The site on 30S ribosomal protein S3Ae considered here poses a problem of mixed chemistry. Aliphatic and aromatic side chains lie among lysines, arginines and a glutamate, on a surface built from helices and their adjoining loops. Covering nonpolar surface generally favors association, while taking water away from a charged group has a cost, and a binder here meets both at close quarters. The binder is a helical minibinder of 63 residues. Every structure and binding effect described is a computed prediction, and nothing has been measured.

Target sequence: MVKKLKGKTWYNLVAPKMFDSKVLGKTPAGDSDTIIGRTVEVSIINLLNNPSKYYLKFKFKGVKIEETKVITEFAGLVCLRDYISRMVRHGVRRIDTVQDLTTEDKKKVRVKTLTLISKRARKEVEVTMRKFIKDGIKERVESMKLDDFLSKLLDDSLKRELLTKGNKIYPIRAFEVIKIERLD

Starting binder sequence: SFLEEFLKNFSDKRIIAFFSAIAKDVKGNPELRKKLKEAVEEIKETGKPDYEKLAEILEEWNQ

Each round makes one mutation in the reference, the best design so far, and is compared with it. Residues numbered up to 63 belong to the binder, and those from 120 upward to the target.

The first round puts phenylalanine in place of Trp61, in the binder's fourth helix, and the design ranks better. Tryptophan lies against the target's Tyr170 and Pro171. Phenylalanine keeps only Tyr170, and the neighboring Asn62 stops packing against Lys168. The smaller ring may sit more easily beside this target loop, though lost contacts alone do not explain a gain. The mutation is carried forward.

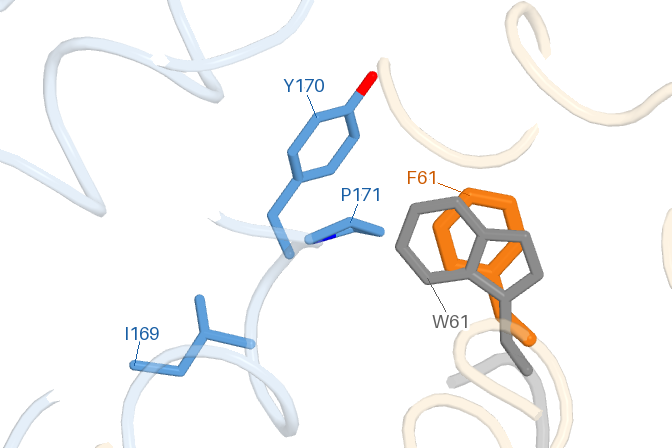
Phenylalanine (orange) in place of Trp61 (gray), with target residues Ile169, Tyr170 and Pro171 in blue. Throughout, dashed lines are the polar contacts of just the one model drawn; only those that persist from model to model count as bonds in the text.

With leucine in place of Phe18, in the second helix, predicted affinity falls sharply. The phenyl ring rests on Val125, Thr128 and Ile169, bridging the target's helices, whereas the leucine variant cannot be placed on the target with confidence. Leucine is also hydrophobic, so the ring's size and flat shape probably matter. Phe18 stays.

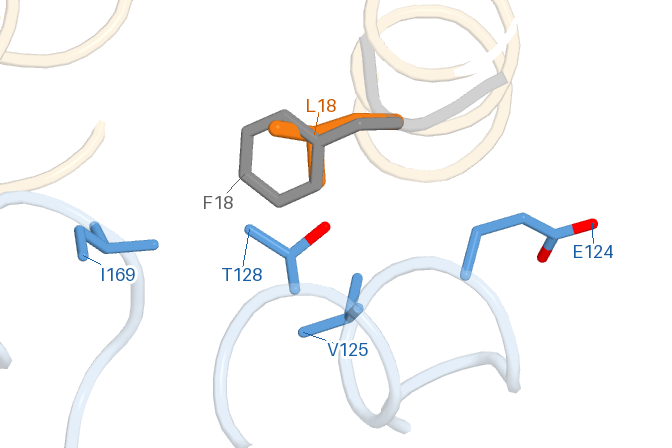
Leucine in place of Phe18, laid onto the earlier design's pose, with target Glu124, Val125, Thr128 and Ile169.

Glutamate in place of Lys37, in the third helix, raises predicted affinity. Neither side chain makes lasting contact with the target, although the binder's Leu3 now reaches Ile169. Reversing the charge may make the binder a better long-range electrostatic partner for a site rich in lysine and arginine. This variant becomes the reference.

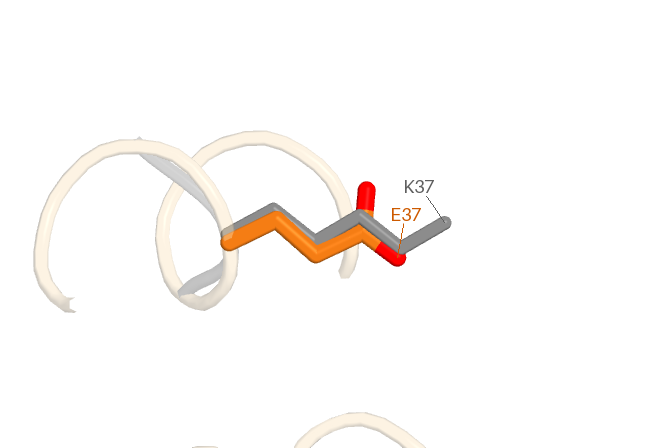
Glutamate in place of Lys37, with no target residue near enough to be drawn.

Next comes aspartate in place of Phe2, in the first helix, which ranks far worse. Phenylalanine covers Phe132, Lys165 and Ile169; aspartate offers only a salt bridge to Lys165. Leu3 also loses Lys168 and Ile169, while Asp25 gains contact with Arg122 and Leu58 with Ile169. An ion pair appears to be a poor exchange for so much nonpolar packing, and the reference stands.

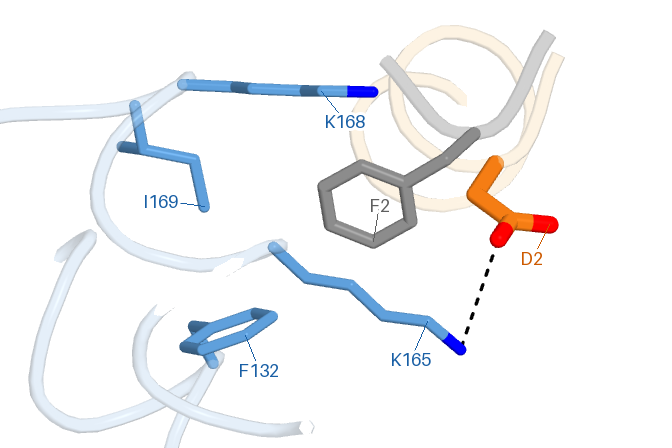
Aspartate in place of Phe2, with target Phe132, Lys165, Lys168 and Ile169.

Tryptophan in place of Phe10, in the loop after the first helix, lowers predicted affinity greatly. In this comparison phenylalanine leans on Lys131, whereas the indole meets Thr128 instead, and a backbone hydrogen bond appears between Asp25 and Arg120. The larger ring may be unable to lie along the lysine's hydrocarbon stem in the same way. Phe10 is retained.

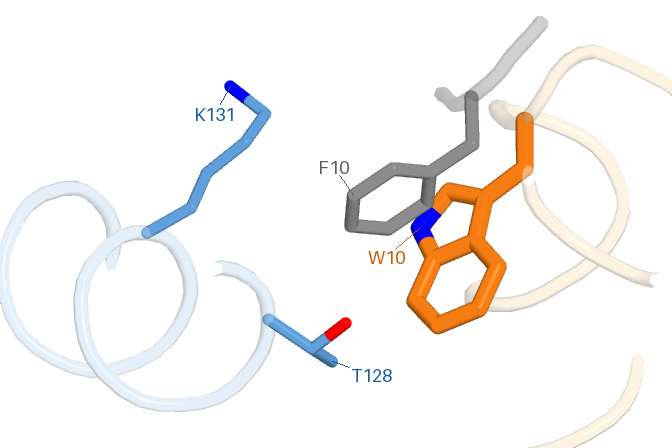
Tryptophan in place of Phe10, beside target Thr128 and Lys131.

A variant with tryptophan in place of Lys24, in the second helix, ranks far worse. Both side chains touch the target's Arg122, but the salt bridge from the binder's Asp25 to that arginine disappears. Removing a positive charge beside an arginine is reasonable in principle, yet the bulky ring plausibly disturbs the neighboring ion pair. The mutation is dropped.

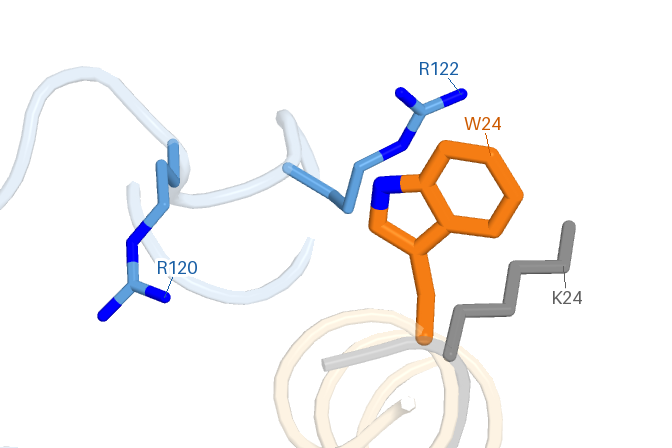
Tryptophan in place of Lys24, with target Arg120 and Arg122.

With isoleucine in place of Leu3, in the first helix, predicted affinity rises. Leucine touches Lys168 and Ile169, and isoleucine only Lys168. Elsewhere, however, Leu58 settles against Ile169 and Ala21 against Glu124. Moving the side chain's branch closer to the backbone may let the binder as a whole seat better. Ile3 joins Glu37 and Phe61 in the reference.

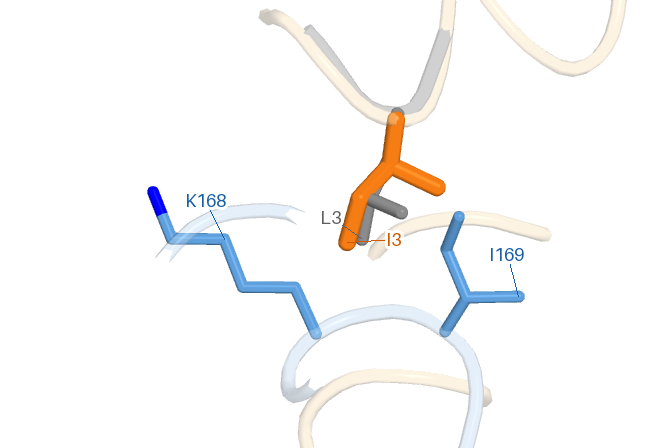
Isoleucine in place of Leu3, beside target Lys168 and Ile169.

Isoleucine in place of Asn62, at the end of the fourth helix, ranks far worse. Asparagine forms hydrogen bonds to the backbone of Lys168 and Ile169, where a target helix ends, and the variant has no reliably modelled binding mode. Helix ends expose backbone polar groups that an amide can satisfy and a hydrocarbon cannot, a likely reason for the loss. Asn62 remains.

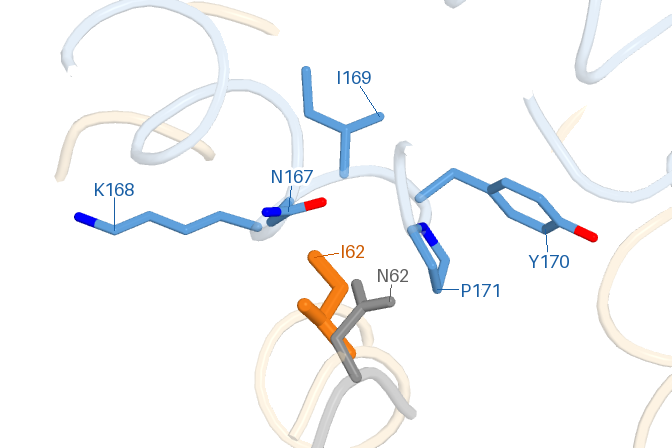
Isoleucine in place of Asn62, laid onto the earlier design's pose, with target Asn167 through Pro171.

The next round sets tryptophan in place of Asp25, in the second helix, and predicted affinity falls steeply. Aspartate pairs with the positive charge of Arg122; with tryptophan, the binder's position on the target becomes uncertain. Either the missing charge or the added bulk could be responsible, and this round does not separate them. The reference is unchanged.

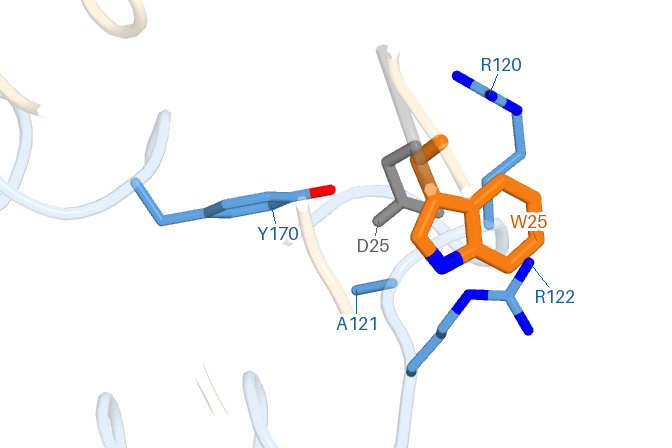
Tryptophan in place of Asp25, laid onto the earlier design's pose, with target Arg120, Ala121, Arg122 and Tyr170.

With glycine in place of Asn62, the design ranks far worse and is set aside. The hydrogen bonds to the Lys168 and Ile169 backbone give way to no persistent contact, and Leu58 leaves Ile169, though Asp25 adds packing against Arg122. Since glycine and isoleucine both fare badly, the missing amide is a likelier cause than crowding.

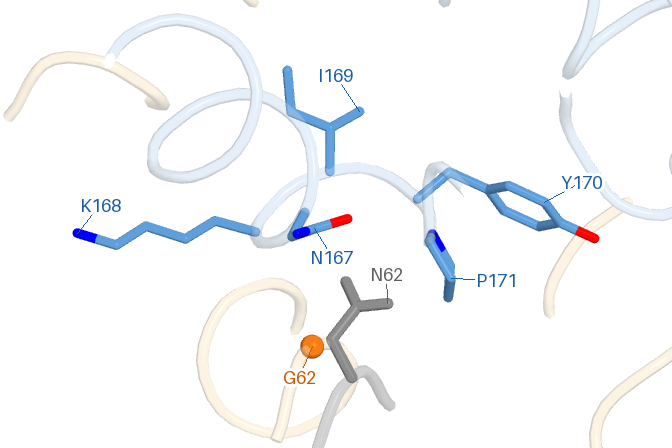
Glycine in place of Asn62, with target Asn167 through Pro171.

Tyrosine in place of Phe6, in the first helix, brings a large fall in predicted affinity. The ring keeps Phe132 and Ile169 but loses Thr128, while Phe10 parts from Lys131 and Ala21 from Glu124. Ile3 gains Ile169, and hydrogen bonds form from Arg14 to Thr128 and from Asp25 to Tyr170, without making up the difference. The hydroxyl probably fits poorly in this largely nonpolar spot and shifts the interface. Phe6 is kept.

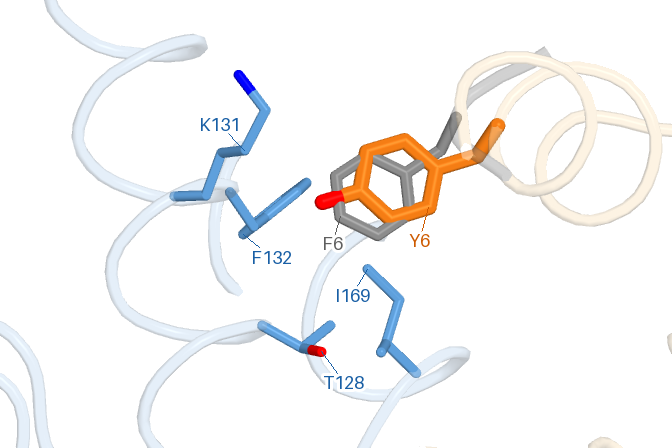
Tyrosine in place of Phe6, with target Thr128, Lys131, Phe132 and Ile169.

Glutamine in place of Phe2 ranks far worse than the reference, which stands. It holds on to Lys165 but gives up the ring's contacts with Phe132 and Ile169, while Asp25 gains packing against Arg122. A neutral polar residue thus loses the same partners as aspartate, suggesting that the cost in both cases comes mainly from uncovering hydrophobic surface.

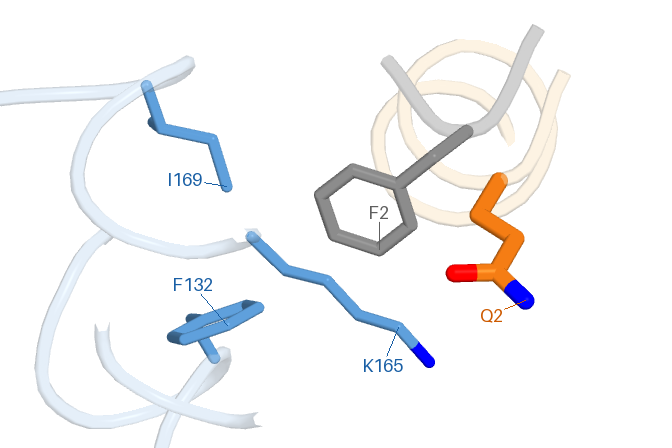
Glutamine in place of Phe2, with target Phe132, Lys165 and Ile169.

When glycine stands in place of Asp25, predicted affinity falls by a wide margin. The carboxylate that pairs with Arg122 is gone, and no trustworthy arrangement of the complex emerges. Glycine adds no bulk, so the lost salt bridge is the simplest explanation shared with tryptophan, although glycine may also loosen the helix. Asp25 stays.

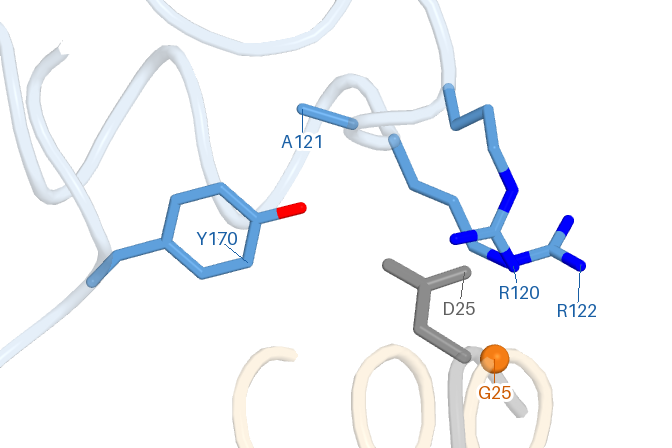
Glycine in place of Asp25, laid onto the earlier design's pose, with target Arg120, Ala121, Arg122 and Tyr170.

Tyrosine in place of Phe10 ranks worse and is not kept. In the present reference, phenylalanine touches both Thr128 and Lys131, while tyrosine meets only Lys131. Ala21 also loses Glu124 as Ile3 gains Ile169. The penalty is milder than with tryptophan, and together the results suggest that this position suits a plain phenyl ring better than a larger, more polar one.

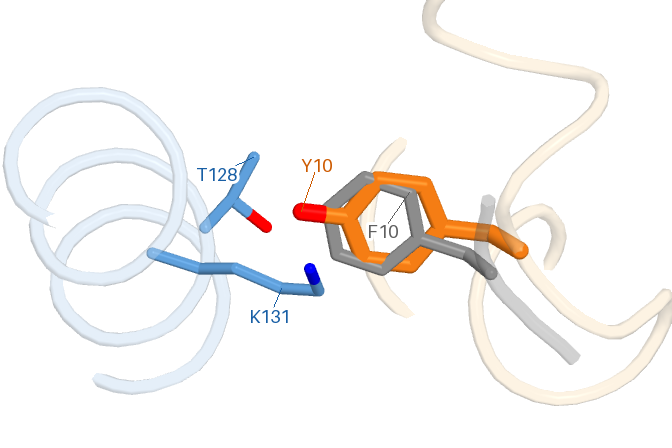
Tyrosine in place of Phe10, beside target Thr128 and Lys131.

With glutamine in place of Lys27, in the loop after the second helix, predicted affinity falls. Lysine lies against Arg120 despite their like charges, whereas glutamine only grazes it. The packing of the longer side chain may be worth more than the relief from repulsion, which water can soften at an exposed edge. The reference keeps Lys27.

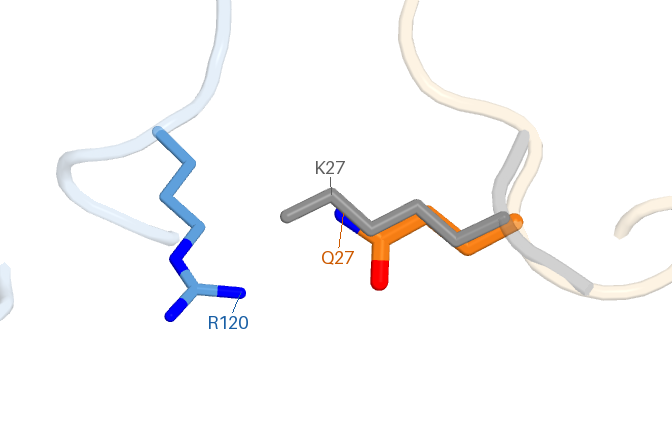
Glutamine in place of Lys27, beside target Arg120.

Tryptophan in place of Arg14, in the second helix, ranks far worse. Arginine rests against Val127, presumably through its flexible hydrocarbon stem, and the variant yields no dependable model of the complex. A rigid indole may not fit there, but the contacts do not account for so large a loss. Arg14 is retained.

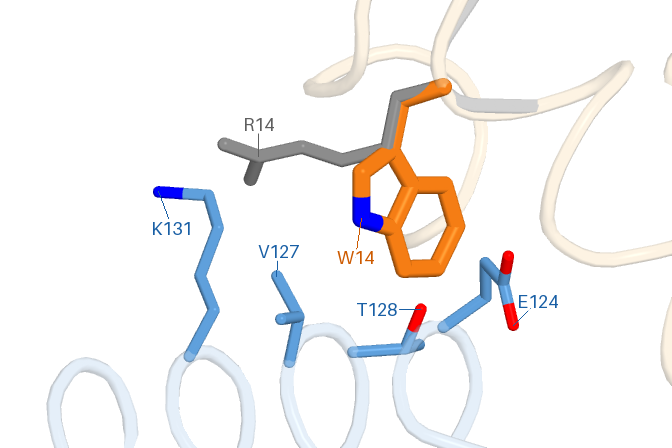
Tryptophan in place of Arg14, laid onto the earlier design's pose, with target Glu124, Val127, Thr128 and Lys131.

The best design of the series carries isoleucine in place of Leu3, glutamate in place of Lys37 and phenylalanine in place of Trp61. It ranks far better than the start, and its interface is predicted with confidence.

Final binder sequence: SFIEEFLKNFSDKRIIAFFSAIAKDVKGNPELRKKLEEAVEEIKETGKPDYEKLAEILEEFNQ

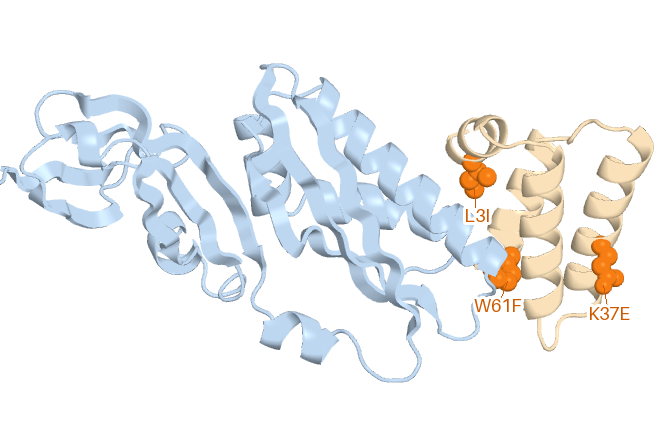
The whole final complex, with the target pale blue, the binder pale orange, and the side chains of Ile3, Glu37 and Phe61 as orange spheres.

Against this target, the predictions favor a core of phenylalanines at binder positions 2, 6, 10 and 18, covering the target's Val125, Thr128, Phe132 and Ile169 and lying against Lys131 and Lys165. They also favor specific polar partners around that core: a carboxylate at position 25 for Arg122, and an amide at position 62 for the backbone of Lys168 and Ile169. Long, flexible side chains suit positions 14, 24 and 27. Isoleucine is preferred to leucine at 3, phenylalanine to tryptophan at 61, and glutamate to lysine at 37, away from the interface.

The changes to avoid, by the same predictions, are shrinking, enlarging or adding polarity to the core rings, removing either polar partner, shortening Lys27 to glutamine, and putting tryptophan at 10, 14, 24 or 25. The site appears to reward closely fitted phenyl rings and well-placed polar groups more than added hydrophobic bulk.